# Reading a minibinder's interface with a DUF1643 protein

The binder covers a surface made mostly of loops, with a few helical residues, on a bacterial DUF1643 domain-containing protein. This patch of the target mixes hydrophobic side chains, polar groups and positively charged lysines.

Target sequence: MECSAVFSQDRKYRYVLTRVWDKNKPMLVFVGLNPSIADETKDDPTIKKCIKFAQYWGYGGFYMLNLFAIVSTDPSVIYSAKDPIGKENDKMLADYSSKVDKVVCAWGNNGSYQGRSKEVLDALKNKFYIKLNTSGEPAHPLFLKGDLKLQKF

Starting design, a helical minibinder of 63 residues: QKLSEDEVHDKLVVIIRENGLGPESESEIFDDLLYGVPSDVIARKYGMSRENVEEMKRIVERQ

The predicted pose of the binder on its target:
Amino acid sequence: MECSAVFSQDRKYRYVLTRVWDKNKPMLVFVGLNPSIADETKDDPTIKKCIKFAQYWGYGGFYMLNLFAIVSTDPSVIYSAKDPIGKENDKMLADYSSKVDKVVCAWGNNGSYQGRSKEVLDALKNKFYIKLNTSGEPAHPLFLKGDLKLQKF
Amino acid sequence: QKLSEDEVHDKLVVIIRENGLGPESESEIFDDLLYGVPSDVIARKYGMSRENVEEMKRIVERQ
Repeated sequence: MECSAVFSQDRKYRYVLTRVWDKNKPMLVFVGLNPSIADETKDDPTIKKCIKFAQYWGYGGFYMLNLFAIVSTDPSVIYSAKDPIGKENDKMLADYSSKVDKVVCAWGNNGSYQGRSKEVLDALKNKFYIKLNTSGEPAHPLFLKGDLKLQKF
Repeated sequence: QKLSEDEVHDKLVVIIRENGLGPESESEIFDDLLYGVPSDVIARKYGMSRENVEEMKRIVERQ
């Protein structure tokens, strides 16, 4: 499995995490809330679940991006940080979403903070979800059933 | 002992159903647990006992 990540110079932001297990199959984009402990070589439980989903849907890899690029194991950091998004995040979202046929939104209810989820959804073209919460926000993937199919916004 | 994400899913759903909640609440409760929402906030939001919310948090920690 090929593994990489794009961080800010001070590593406070992770803009893109890449996993590739079959170069002969297409790539997918996931958009989460904010990055946690996964890096160039280490997967967290969310990344492991996303690998299983992408394999189930017939993809050979994915790019993981986020609404807020700030790195923390505590997602409440988005409420206290001066810049939880990161200067390069919107450019990275646009660049990587243009490379793939489907962008899977999976950031949960907290994605609505500062109107961020609407901002990103309005900019995305081929946007999908696994499951919608009653709020209308796309659910976090970790504890969803592994046999769910993608739905288009 | 560690649980798989599917085992965590199934155990959380049991508690959710025992509290009279349906599938429409599942993914929202999962999000609140993952994002560290305080137990008393979850309990009030969904009408669950604090003890059941704490049990769900322990299940999540076993992954």

Every structure and outcome here comes from computation, and none from measurement. Each variant is made from the best design so far, called the incumbent, and is compared with it.

## 1. D31->I

Q: What happens when D31, in the binder's second helix, becomes isoleucine?

A: The mutation is predicted to be very harmful. D31 hydrogen-bonds to target N133 and the backbone of target H140, whereas the variant cannot be placed reliably on the target. Isoleucine's side chain cannot make such bonds, which probably leaves those polar partners unsatisfied.

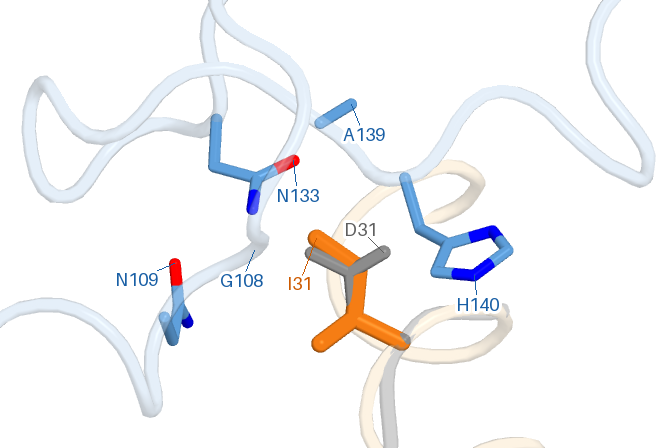
D31->I laid onto the incumbent's pose near target N133 and H140, with the old side chain gray, the new one orange and target residues blue. Dashes in these pictures mark polar contacts in a single prediction; a bond that most other predictions lack is treated as absent in the text.

## 2. F30->W

Q: How does tryptophan fare in place of F30, also in the binder's second helix?

A: It is predicted to be harmful. F30 rests against target F143, a pairing of aromatic rings. Tryptophan may be too large for that space, though the variant's position is too uncertain to show it.

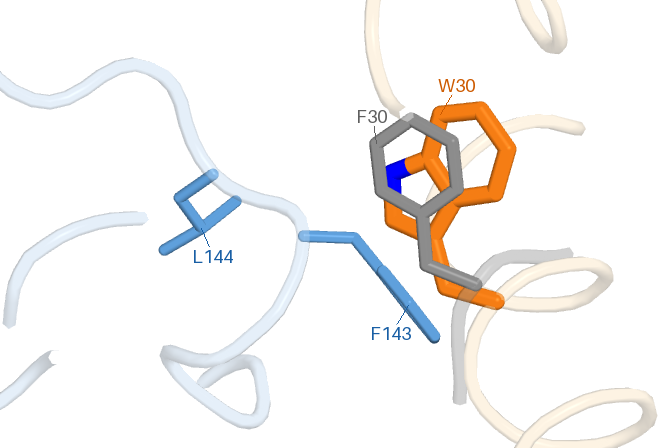
F30->W beside target F143 and L144.

## 3. D31->T

Q: What does threonine do at binder position 31?

A: The prediction is that it is very harmful. No dependable arrangement replaces the one in which D31 bonds to target N133 and H140. Threonine is polar, but it branches close to the backbone, and its hydroxyl may not reach aspartate's partners.

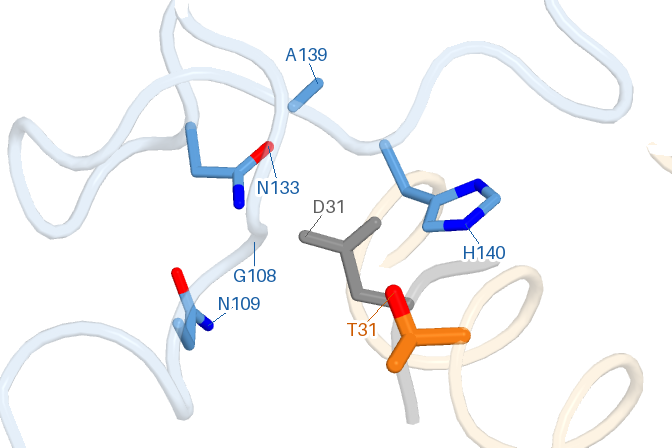
D31->T with target N109, N133 and H140.

## 4. E24->H

Q: Suppose E24, early in the binder's second helix, becomes histidine. What follows?

A: This mutation is predicted to be harmful. Histidine lies against target T134, as glutamate does. Elsewhere, binder D6 gains contact with target K145 and binder D10 forms a salt bridge to it, while binder E28 loses its packing against target N109. These mixed changes do not clearly explain the result.

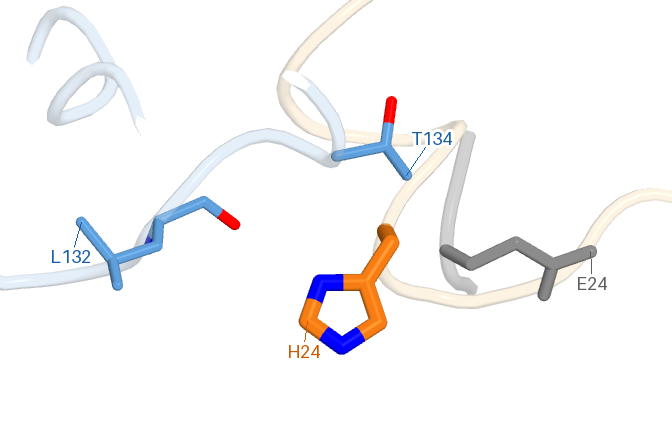
E24->H near target L132 and T134.

## 5. D31->W

Q: How does the design respond to tryptophan in place of binder D31?

A: D31->W is predicted to be very harmful, and the modelled complex becomes unreliable. A bulky ring system probably cannot fit where aspartate fits, or reproduce its hydrogen bonds to target N133 and H140.

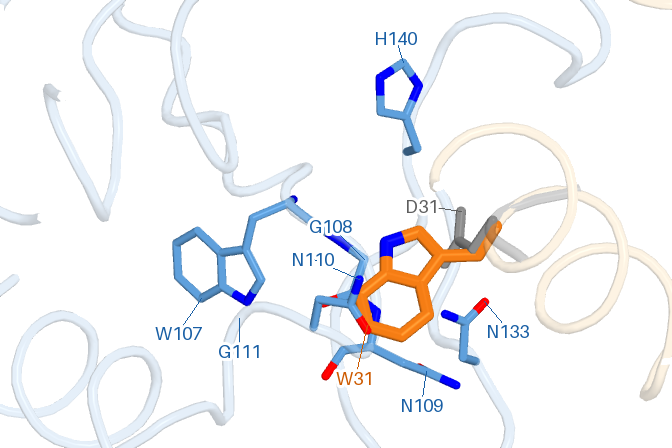
D31->W overlaid on the incumbent's pose among target W107, N109, N133 and H140.

## 6. L12->D

Q: In the binder's first helix, what comes of turning L12 into aspartate?

A: A very harmful effect is predicted. L12 only grazes target F143, yet the variant has no trustworthy placement. A charge may be costly beside that ring, or leucine may help hold the binder's helices together. Light contact with the target does not make a residue free to change.

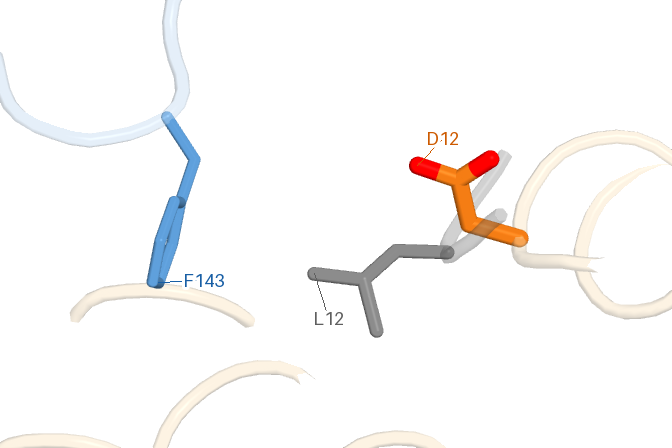
L12->D laid onto the incumbent's pose beside target F143.

## 7. S27->N

Q: What if S27, in the binder's second helix, becomes asparagine?

A: The swap is predicted to be harmful. Serine sits against target K131 and hydrogen-bonds to target N133. Asparagine can also form hydrogen bonds, so its extra size is a plausible cause, but its contacts cannot be assigned with confidence.

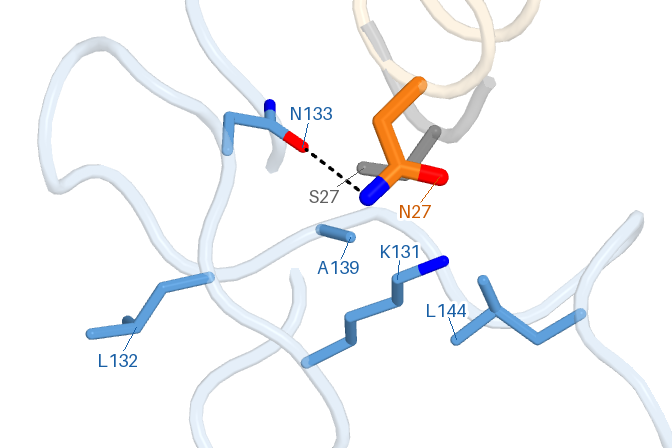
S27->N with target K131, N133 and L144.

## 8. S27->Q

Q: And what does glutamine do in place of binder S27?

A: It too is predicted to be harmful, with the binder's position again in doubt. Neither amide substitutes for serine beside target K131 and N133, which suggests that this spot has room for only a small side chain.

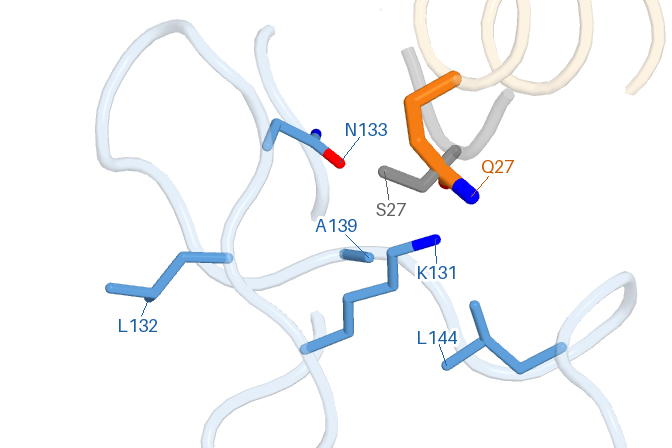
S27->Q with target K131, N133 and L144.

## 9. V8->W

Q: What is the effect of tryptophan at V8, in the binder's first helix?

A: The mutation is predicted to be harmful. Valine touches target F143, and tryptophan reaches target L142 as well. Binder D6 gains a hydrogen bond to the backbone of target G146 and binder D10 a salt bridge to target K145, while binder E28 stops packing against target N109. The large ring may shift how the binder sits, at a cost the added contacts do not repay.

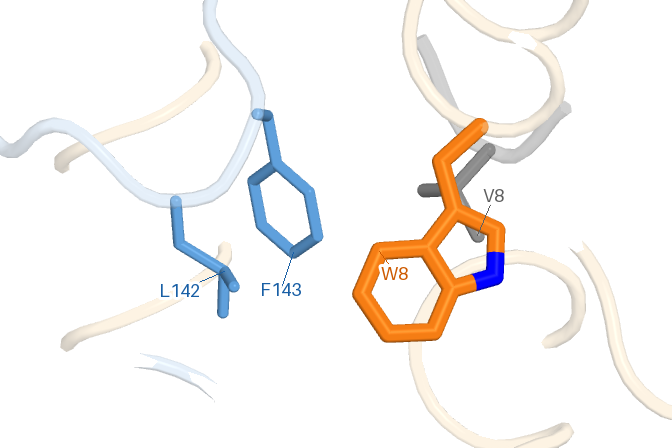
V8->W beside target L142 and F143.

## 10. D31->H

Q: How does histidine compare with aspartate at binder position 31?

A: Histidine is predicted to be harmful, though less so than isoleucine, threonine or tryptophan. The model gives it no reliable contacts. Its ring can hydrogen-bond, but perhaps not in the geometry that target N133 and H140 require. The starting design remains the incumbent.

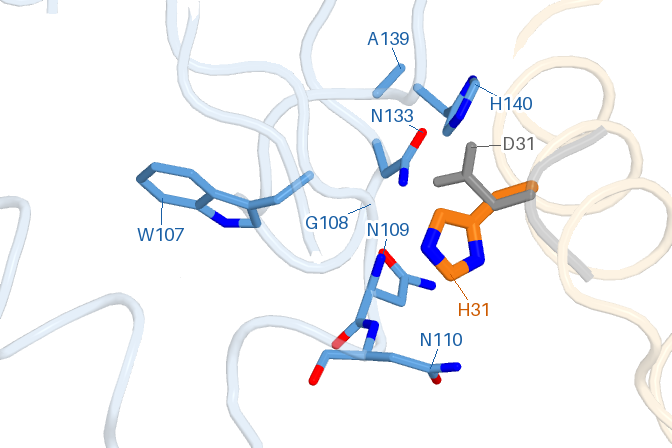
D31->H superimposed on the incumbent's pose near target N109, N133 and H140.

## 11. E5->A

Q: What happens when E5, in the binder's first helix, becomes alanine?

A: This is predicted to be helpful, and the variant becomes the incumbent. Glutamate lies against target K49 and K52, forming a salt bridge with the latter. Alanine gives these up and just brushes target L142 and F143. The contacts alone do not explain the gain. An exposed salt bridge can be worth little, and a nonpolar, helix-favoring residue may better suit the edge of this hydrophobic patch.

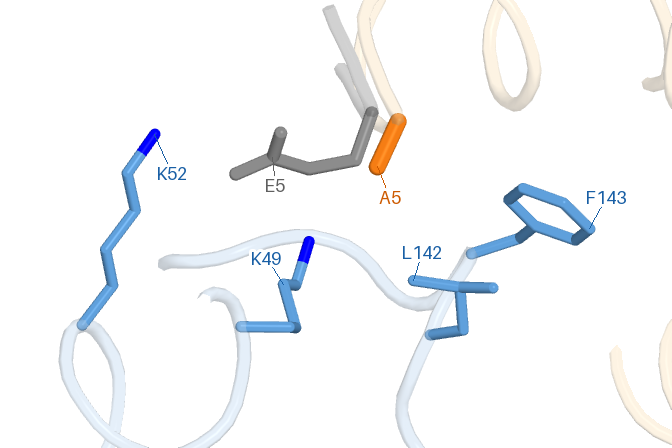
E5->A with target K49, K52, L142 and F143.

## 12. E28->D

Q: What follows from shortening E28, in the binder's second helix, to aspartate?

A: The mutation is predicted to be helpful and is carried forward with A5. In the incumbent, glutamate contacts target N133 and hydrogen-bonds to target T134. Aspartate keeps these interactions, settles against T134 and bonds to its backbone too. The charge is unchanged, so the gain probably comes from a better placed, less flexible carboxylate.

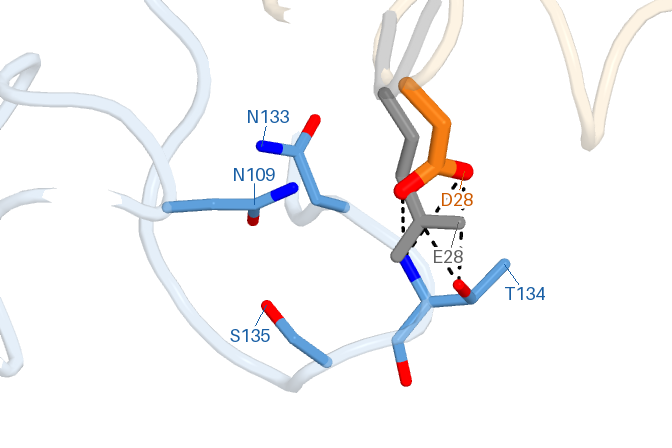
E28->D near target N109, N133, T134 and S135.

## 13. A5->W

Q: With alanine now at binder position 5, how does tryptophan fare there?

A: It is predicted to be harmful. Alanine meets target L142, and tryptophan adds target F143. Binder D6 and D10 gain interactions around target K145, but binder V8 and L12 lose contact with target F143, and binder L34 with target L142. Tryptophan seems to win its place by displacing its neighbors from the patch.

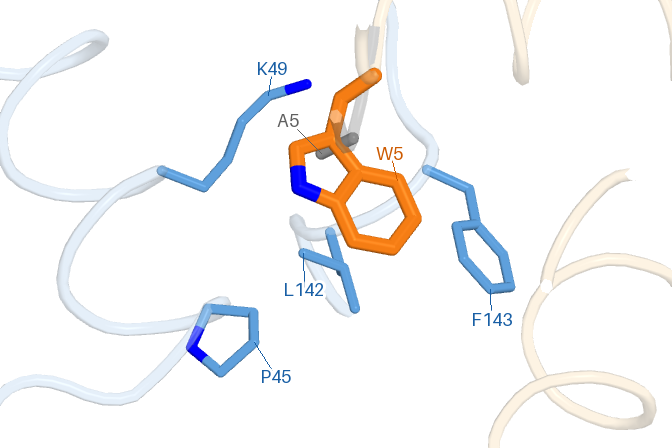
A5->W with target P45, K49, L142 and F143.

## 14. Y35->I

Q: What does isoleucine do in place of Y35, in the binder's second helix?

A: A harmful effect is predicted. Tyrosine nestles against target L33, P75 and N110 and hydrogen-bonds to the backbone of target W107. Isoleucine retains only P75. Binder D28 gains a hydrogen bond to target N109, but binder Q63 loses touch with target P45, L142 and F143. The site likely rewards both tyrosine's reach and its hydroxyl.

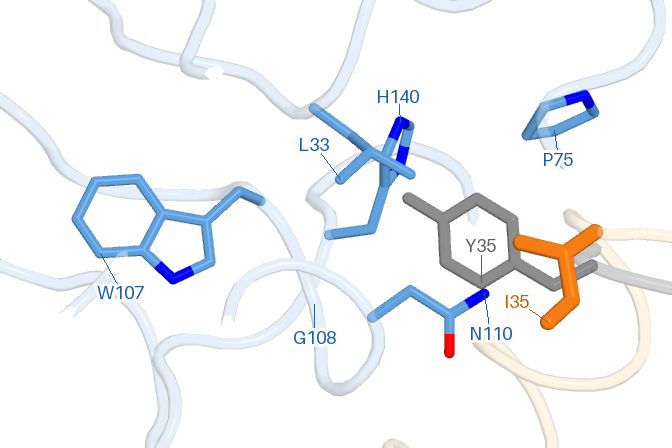
Y35->I among target L33, P75, W107 and N110.

## 15. L34->I

Q: Next door on the binder, what if L34 becomes isoleucine?

A: The mutation is predicted to be helpful, and it joins A5 and D28 in the incumbent. Both isomers contact target H140, L142 and F143. Elsewhere, binder D6 gains a salt bridge with target K52, and binder Y35 comes against target H140. The different branching may let the surrounding interface fit more closely.

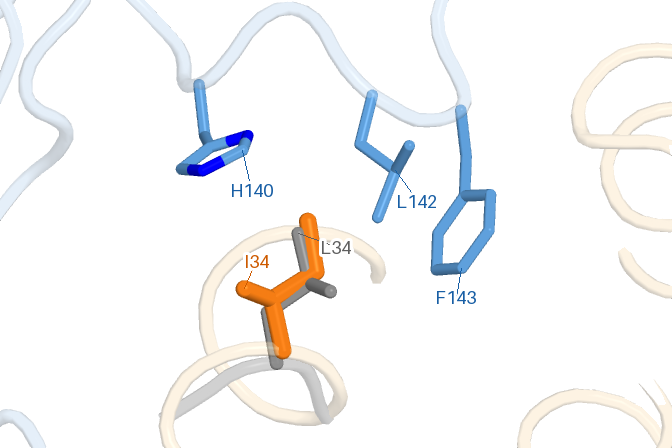
L34->I beside target H140, L142 and F143.

## 16. A5->L

Q: How does leucine compare with alanine at binder position 5?

A: Leucine is predicted to be harmless, leaving the design about level, so A5 stays. It extends the contact with target L142 to target K49 and F143. Meanwhile binder D6 loses its salt bridges to target K49 and K52, and binder Q63 parts from target L142. The gains and losses may cancel.

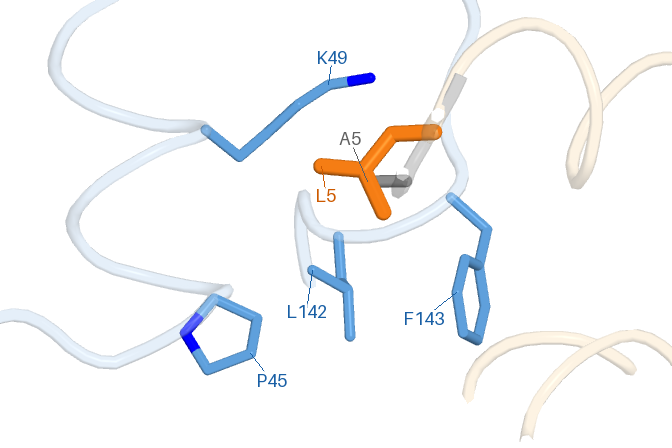
A5->L with target P45, K49, L142 and F143.

## 17. D31->N

Q: What comes of replacing binder D31 with asparagine?

A: The mutation is predicted to be harmless but brings no gain, and D31 is kept. In this incumbent, aspartate touches target G108 and hydrogen-bonds to target N133 and the backbones of target N109 and H140. Asparagine keeps only the N109 bond and rests against that residue. Its similar shape may be what counts, suggesting that the charge is dispensable, at least in this design.

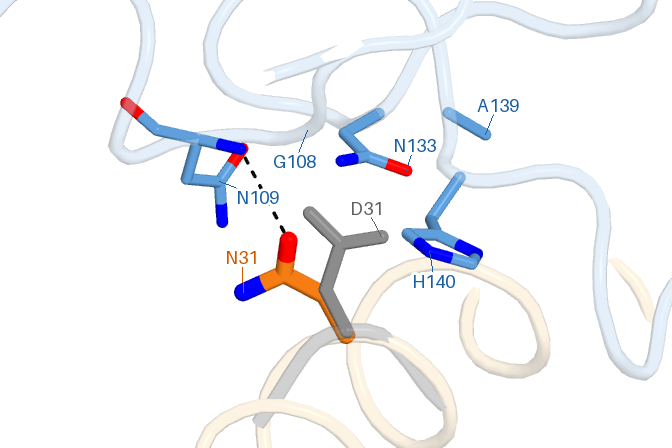
D31->N with target G108, N109, N133 and H140.

## 18. P23->D

Q: What happens when P23, in the binder's second helix, becomes aspartate?

A: This is predicted to be harmless, with little change either way, and P23 remains. Both residues hydrogen-bond to target K131 through their own backbone, which probably explains why the swap matters so little.

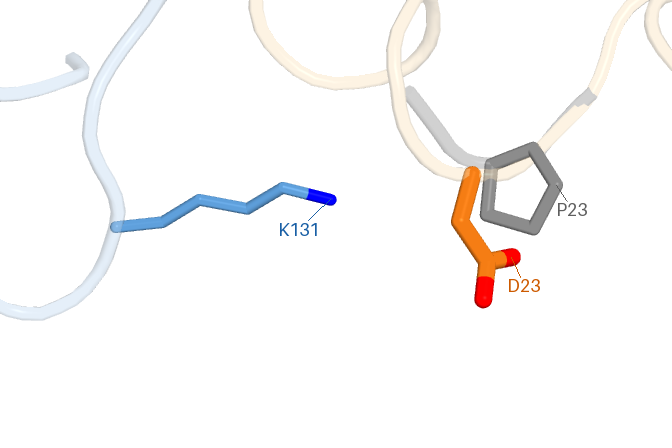
P23->D beside target K131.

## 19. Q63->V

Q: At the binder's C-terminus, what does valine do in place of Q63?

A: Valine is predicted to be helpful, and the variant takes over as incumbent. Glutamine contacts target P45, L142 and F143, while valine keeps P45 and F143. These partners are nonpolar, so a compact hydrophobic side chain plausibly suits them better than a flexible amide does.

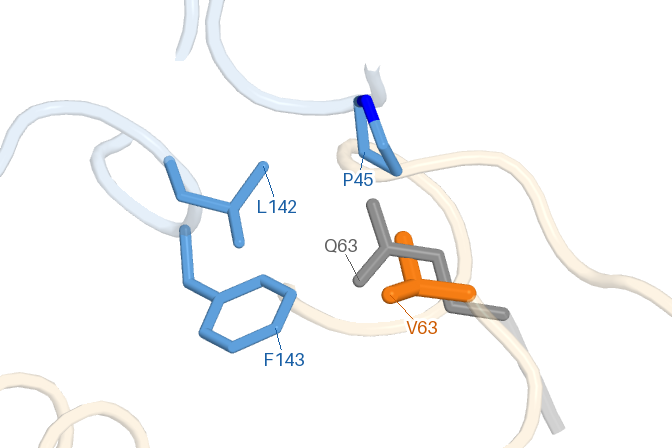
Q63->V near target P45, L142 and F143.

## What this target wants from a binder

The best design overall carries E5->A + E28->D + L34->I + Q63->V, a combination predicted to be very helpful relative to the start.

Final sequence: QKLSADEVHDKLVVIIRENGLGPESESDIFDDLIYGVPSDVIARKYGMSRENVEEMKRIVERV

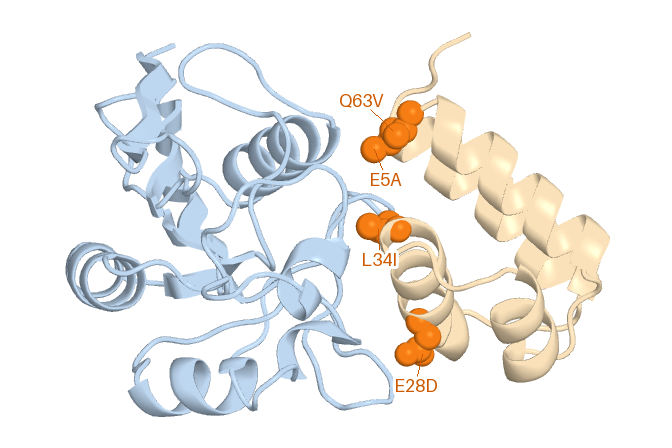
The final complex, with the target pale blue, the binder pale orange and the side chains that differ from the start as orange spheres.

The predictions favor a close-fitting hydrophobic cover for target F143 and its neighbors, supplied by binder V8, L12, F30, I34, V60 and V63. Isoleucine is preferred to leucine at 34, and valine to glutamine at 63. At the edge of this patch, alanine or leucine serves at binder position 5, and with alanine there, binder D6 pairs with target K49 and K52.

Along the binder's second helix, they favor short polar side chains facing the target's loops: serine at 27 for target N133, aspartate at 28 for target T134, and aspartate or asparagine at 31 for the backbone of target N109. Tyrosine is favored at binder position 35, where it combines broad packing with a hydrogen bond to the backbone of target W107.

On the binder, the predictions argue against tryptophan at 5, 8 or 30, aspartate at 12, histidine at 24, the larger amides at 27 and isoleucine at 35. At position 31, they disfavor both bulky rings and side chains that branch next to the backbone. Throughout, they reward a match in size and chemistry more consistently than added contacts.